Substitutions in a nanobody designed against a CENP-V/GFA domain

The target was a CENP-V/GFA domain-containing protein from Gammaproteobacteria.

Target sequence: MISGQCHCGNVHIAIPKMTPTATSCNCSICYRLGAIWGHLTEQEVQITVGDAPLKSYSHGDNMIRFHHCSECGCQTHYSCVESGPDARLSVNYRMFDPTMLEQTQVRQLDGADTWQFIE

Starting nanobody, numbered sequentially along the chain: QVQLVESGGGLVQPGGSLRLSCVASGFSSSGILMAIMGWFRQAPGKEREGLSLINIFDGYRTSYSDSVKGRFTISRDNAKNTVYLQMNSLKPEDTAVYYCVARALLLDDVEDYWGQGTQVTVSS

In silico complex, binder last:
Amino acid sequence: MISGQCHCGNVHIAIPKMTPTATSCNCSICYRLGAIWGHLTEQEVQITVGDAPLKSYSHGDNMIRFHHCSECGCQTHYSCVESGPDARLSVNYRMFDPTMLEQTQVRQLDGADTWQFIE
Amino acid sequence: QVQLVESGGGLVQPGGSLRLSCVASGFSSSGILMAIMGWFRQAPGKEREGLSLINIFDGYRTSYSDSVKGRFTISRDNAKNTVYLQMNSLKPEDTAVYYCVARALLLDDVEDYWGQGTQVTVSS
């Protein structure tokens, strides 16, 4: 298991291994978050929340929730509104040691316009 | 199972109007995030042509090809998981099979899902 955490340590993320690719998306929310998403499933990811609760934000069709630590504000992950072991749970790789990004290929997704990867 | 079903095609005279519908199902139960829906068409002997897209993930921003801009309008009904294409001032050159498309985010890629198409014929 590989682990990461928000800046204050309240929210811990554990995953089996780094995904081969990660996504940097330029849609309006992702651009503002500056997140680098590793896309996994609920059964693969362990989220542990300490004393401060998570807060979440949804928009558009309300299909996913973006979660952040209520203490330090770090965007840790997003999850599907409809839960299940195969449901998407995407972790923000900026919560992990920065050298971990060397183990994944970050792809640019044009979520603002075409919803295609810019290769 | 992911499915897109178009309806609303048919025969119409030049200058007339049609409204196409595309109902999406099975996406959320499959863990697939729909990000864009839209419309393409293909006339006999021609390449498939993109007409209009709507970004349902990010603010419902729309786009149109020059060939239909001002005549066609794409819209979304979230409650019905449906997109519409309102086609006005139809011309014989609009005769084609019209396809609904959904561009969705899988875990590690983006994939296009297509409907089976609905025929639109514009003739007197």
């Amino acid at each position: 298991m590989i682990s990461g955490q928000c800046h204050c340590g309240n929210v811990h993320i554990a995953i089996p291994k780094m995904t081969p690719t990660a996504t940097s998306c330029n849609c309006s929310i992702c651009y503002r978050l500056g997140a680098i998403w590793g896309h996994l499933t609920e059964q693969e990811v362990q989220i542990t929340v300490g004393d401060a609760p998570l807060k979440s934000y949804s928009h558009g069709d309300n299909m996913i929730r973006f979660h952040h630590c209520s203490e330090c504000g770090c965007q840790t992950h997003y999850s599907c509104v409809e839960s299940g072991p195969d449901a998407r749970l995407s972790v923000n790789y900026r919560m992990f040691d920065p050298t971990m990004l060397e183990q994944t290929q970050v792809r640019q997704l044009d979520g603002a316009d075409t919803w295609q990867f810019i290769e | 199972q992911v499915q897109l079903v178009e309806s609303g095609g048919g025969l119409v005279q030049p200058g007339g109007s049609l409204r196409l519908s595309c109902v999406a199902s099975g996406f959320s139960s499959s863990g697939i995030l729909m990000a864009i829906m839209g419309w393409f068409r293909q006339a006999p002997g021609k390449e498939r042509e993109g007409l209009s897209l709507i970004n349902i993930f990010d603010g419902y921003r729309t786009s149109y090809s020059d060939s239909v801009k001002g005549r066609f309008t794409i819209s979304r009904d979230n409650a019905k998981n449906t997109v519409y294409l309102q086609m006005n001032s139809l011309k014989p050159e609009d005769t084609a099979v019209y396809y609904c498309v959904a561009r969705a985010l899988l875990l590690d890629d983006v994939e296009d899902y297509w409907g089976q198409g609905t025929q639109v014929t514009v003739s007197s």

All structures and binding effects described here were predicted by computation, and none was measured.

The first mutant was V110T, in CDR3, where the valine lay against target W115 and F117. Against the starting design, it likely tied on predicted binding. Threonine kept both contacts, which suggested that a similar branched shape was enough here. Valine stayed.

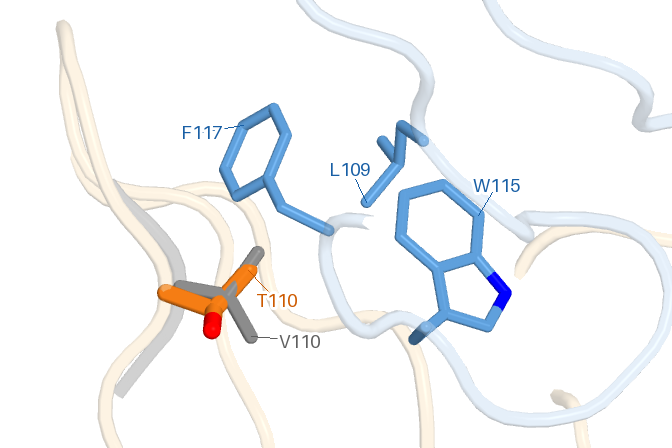
V110T beside target L109, W115 and F117, with the old side chain gray, the new one orange and target residues blue. The close-ups each come from a single predicted structure, whose polar contacts are dashed; the description keeps to bonds found in a majority of the models.

L33F changed a CDR1 leucine that touched target M63, I64 and R88. Binding was expected to fall, and leucine was kept. Phenylalanine still reached M63 and I64 but not R88, perhaps because a rigid ring fitted this site less well.

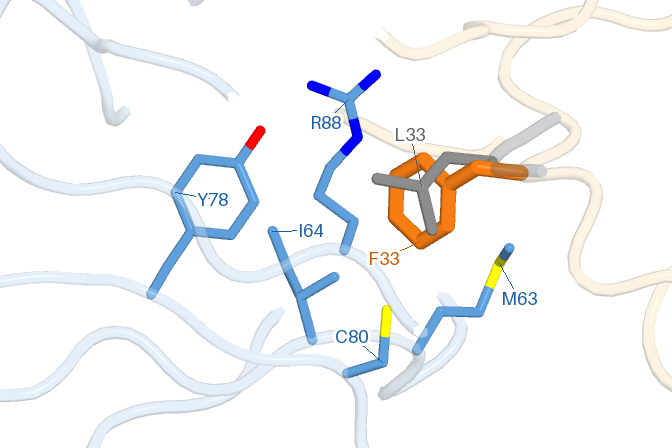
L33F among target M63, I64, Y78, C80 and R88.

Next came M34I, at a CDR1 methionine that only grazed target M63. It helped predicted binding and became the best design so far. Isoleucine made no lasting contact with the target, and binder N55 and D58 each lost a hydrogen bond, so the contacts did not explain the gain.

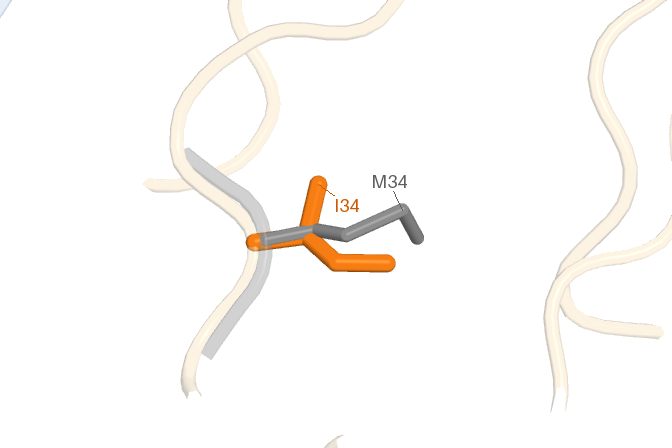
M34I, with no target residue near enough to be drawn.

G31R+I36L+L105F spanned CDR1 and CDR3. The backbones of binder G31 and L105 had hydrogen-bonded to target R88, while I36 and L105 rested on target W115. The binder ended up binding better in the prediction, and all three substitutions were carried forward. R31 formed a salt bridge with target D86, L36 added target T114, and F105 lay against target H39, R88, L109 and W115. Charge pairing and fuller packing could both have helped, but their shares could not be separated.

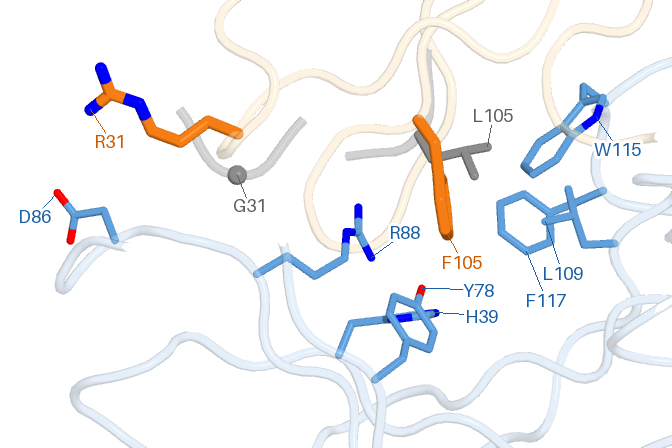
L105F and G31R, with target residues including H39, D86, R88, L109 and W115.

In D58I+R103N, the original CDR2 aspartate touched target C27 and hydrogen-bonded to target S28. The CDR3 arginine bonded to the backbone of target T114 and lay along W115 and Q116. Against the best design so far, the pair lost heavily on predicted binding and was dropped. I58 contacted target C27, I29, H59 and F66 but could not bond to S28, while N103 kept only target W115. Lost hydrogen bonds at either site may have been responsible.

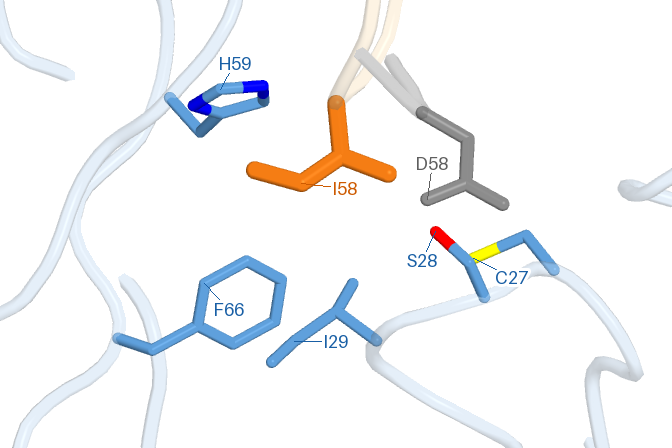
D58I near target C27, S28, I29, H59 and F66, with the old binder laid onto the new pose.

N55H replaced a CDR2 asparagine that hydrogen-bonded to target W115 and to the target backbone at G111 and A112. The model expected binding to fall, so asparagine stayed. Histidine gave up these bonds and simply touched target D113. Its ring probably could not reproduce the geometry of the smaller amide.

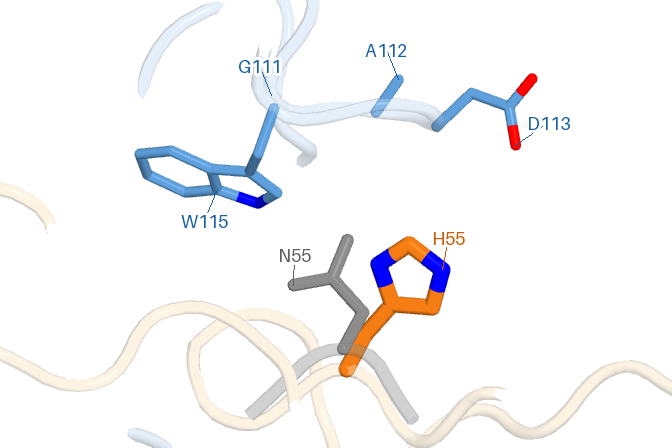
N55H beside target G111, A112, D113 and W115.

S30R+L106V involved two residues whose backbones bonded to target R88, with the serine also touching target E82 and A87. Predicted binding hardly changed, and neither substitution was kept. R30 retained its contacts and added target S83 and a salt bridge to D86, whereas V106 only brushed R88. A gain and a loss may have cancelled, or neither may have mattered much.

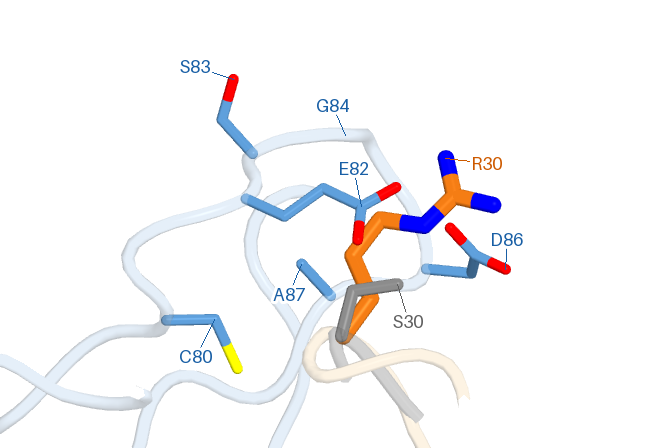
S30R with target residues including E82, S83, D86 and A87.

Before S29D+L36V, both in CDR1, the serine hydrogen-bonded to target E82 and the leucine covered target T114 and W115. This mutant ended up with weaker modelled binding and was set aside. D29 had no stable contact with the target, and V36 reached only W115. Repulsion between D29 and target E82, the shorter reach of valine, or both could have accounted for the loss.

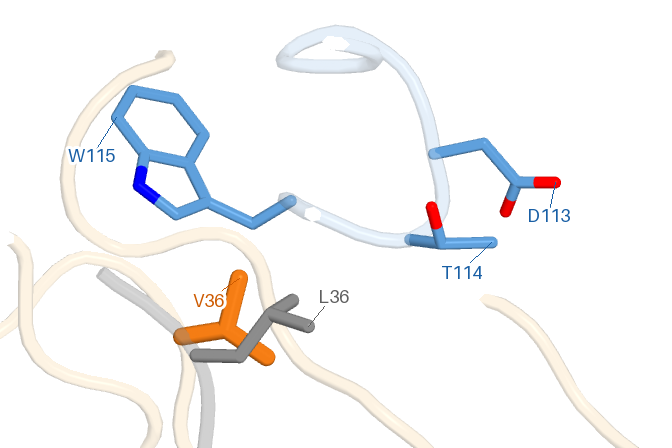
L36V next to target D113, T114 and W115.

L33M+D58E altered the leucine that touched target M63, I64 and R88, and the aspartate at target C27 and S28. The pair likely won on predicted binding and became the best design so far. M33 kept target M63 and R88 while leaving I64. E58 preserved the hydrogen bonds to target S28 and also reached A112. Flexible methionine may have settled where phenylalanine could not, although this mutant alone could not assign the credit.

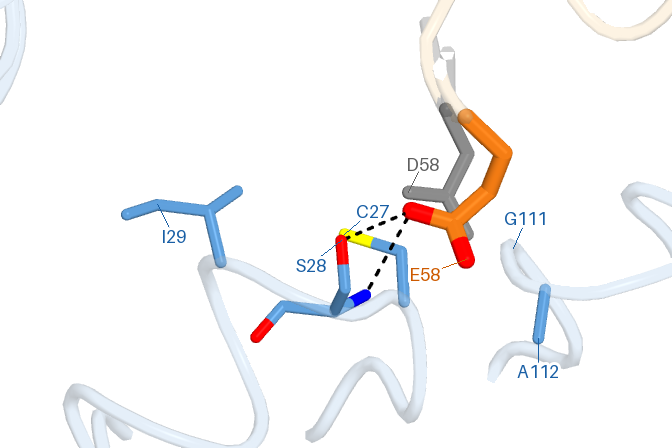
D58E among target C27, S28, I29, G111 and A112.

E58D then restored the aspartate while leaving M33 in place, shortening the side chain that spanned target C27, S28 and A112. Binding was expected to hold, and glutamate stayed. D58 lost target A112 but kept the bonds to S28. Either acid therefore seemed adequate, which pointed to L33M as the likelier source of the preceding gain.

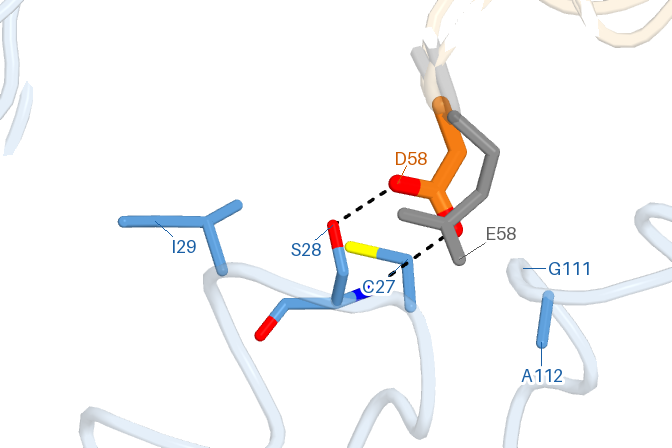
E58D among target C27, S28, I29, G111 and A112.

I56Q concerned a CDR2 isoleucine that leaned on target D61. It hurt predicted binding and was discarded. Glutamine only skimmed target G60 and D61, binder M33 and F57 lost contact with target M63, and binder Y60 lost its bond to the backbone of target G60. The branched hydrophobic side chain may have been holding its neighbours in position.

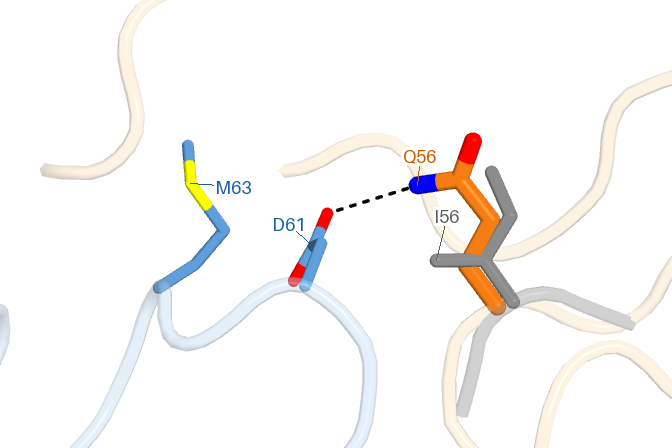
I56Q near target D61 and M63.

L36K+R103N changed two residues that both met target T114 and W115, with the arginine also reaching Q116. The binder ended up far worse in predicted binding, and the pair was rejected. K36 traded its packing for a hydrogen bond to the backbone of target D113, and N103 again kept only W115. Poorer coverage around this tryptophan was a plausible cause, though neither substitution was tested alone.

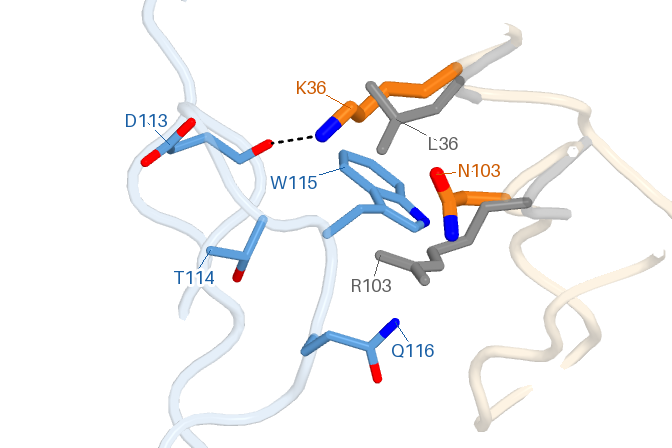
L36K and R103N along target D113, T114, W115 and Q116.

In S30D+F105E, the serine had sat against target C80, E82 and A87, and the phenylalanine against target H39, R88, L109 and W115. Against the best design so far, the pair lost by a wide margin on computed binding and was not kept. D30 placed a negative charge close to target E82. E105 formed a salt bridge with target R88 but lost the ring's other contacts. The new ion pair apparently could not offset the repulsion, the lost packing or both.

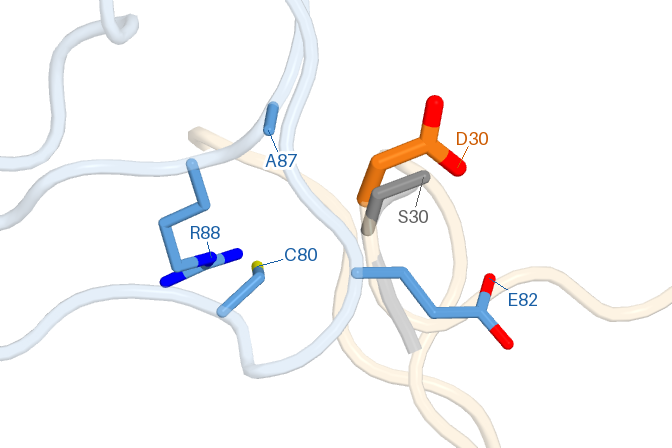
S30D beside target C80, E82, A87 and R88.

E58D+Y60G+R103L changed three hydrogen-bonding residues: the glutamate at target S28, the CDR2 tyrosine at target G60 and D61, and the arginine at target T114. The model expected binding to fall sharply, and the mutant was dropped. D58 still bonded to the backbone of target S28, but the new glycine made no lasting contact and L103 touched only target W115. Since E58D alone had been tolerated, losing the tyrosine, the arginine or both probably did the damage.

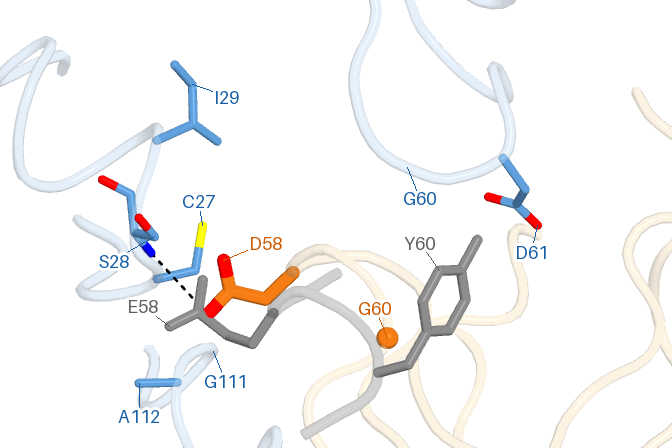
E58D and Y60G, with target residues including C27, S28, G60 and D61.

S29G+F105V+L106I replaced the serine at target M63 and E82, the phenylalanine at target H39, R88, L109 and W115, and the leucine whose backbone bonded to R88. It hurt predicted binding and was not adopted. G29 and I106 made only glancing contacts, and V105 retained just target W115. Valine was probably too small to replace the ring, but the other substitutions may also have contributed.

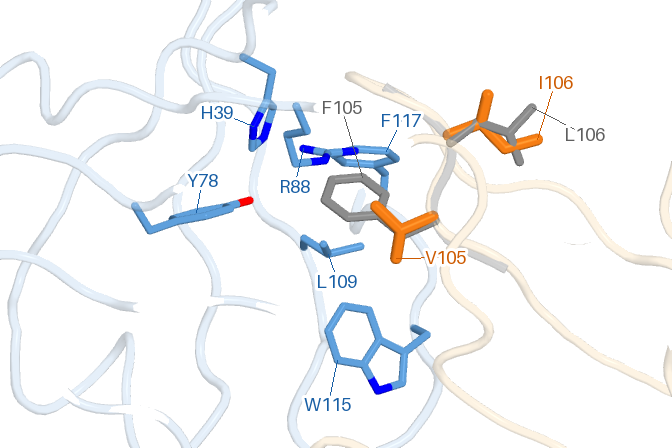
F105V and L106I, with target residues including H39, R88, L109 and W115.

The best design overall carried G31R+L33M+M34I+I36L+D58E+L105F. It was predicted to bind far better than the starting nanobody, and its interface was modelled with confidence.

Final sequence: QVQLVESGGGLVQPGGSLRLSCVASGFSSSRIMIALMGWFRQAPGKEREGLSLINIFEGYRTSYSDSVKGRFTISRDNAKNTVYLQMNSLKPEDTAVYYCVARAFLLDDVEDYWGQGTQVTVSS

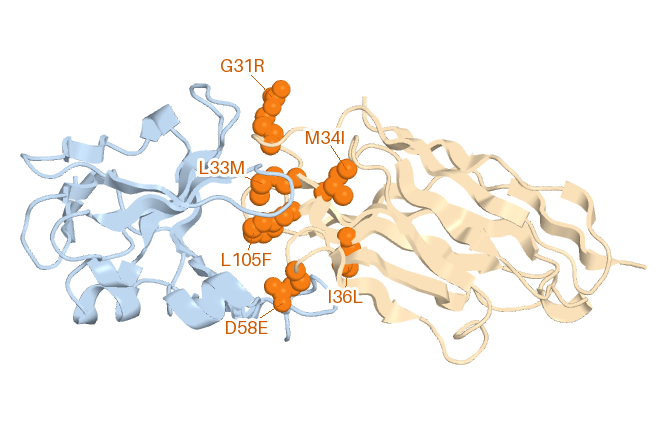
The whole final complex, with the target pale blue, the binder pale orange and the side chains that differ from the start as orange spheres.

The predictions favored a binder that surrounded target W115 with nonpolar surface, supplied by A35, L36, F57, F105 and V110, although threonine served about as well at 110. The better designs had an aromatic ring at binder position 105 and kept R103, which could both lie along the tryptophan and bond to the target backbone. Every mutant lacking that arginine fared far worse, though each carried other substitutions too. In CDR2, the predictions favored a small amide at 55, isoleucine over glutamine at 56, either acid at 58 facing target S28, and probably tyrosine at 60 facing target D61. In CDR1, they favored flexible methionine at 33 and, for unclear reasons, isoleucine at 34. The salt bridge from binder R31 did not persist in the final model, so its value remained uncertain, while the binder backbone at 30, 106 and 107 held target R88.

The predictions argued against phenylalanine at binder position 33 and histidine at 55. On the less direct evidence of combined substitutions, they also argued against acids at 29 or 30 near target E82, and against shorter or charged side chains at 36 and 105.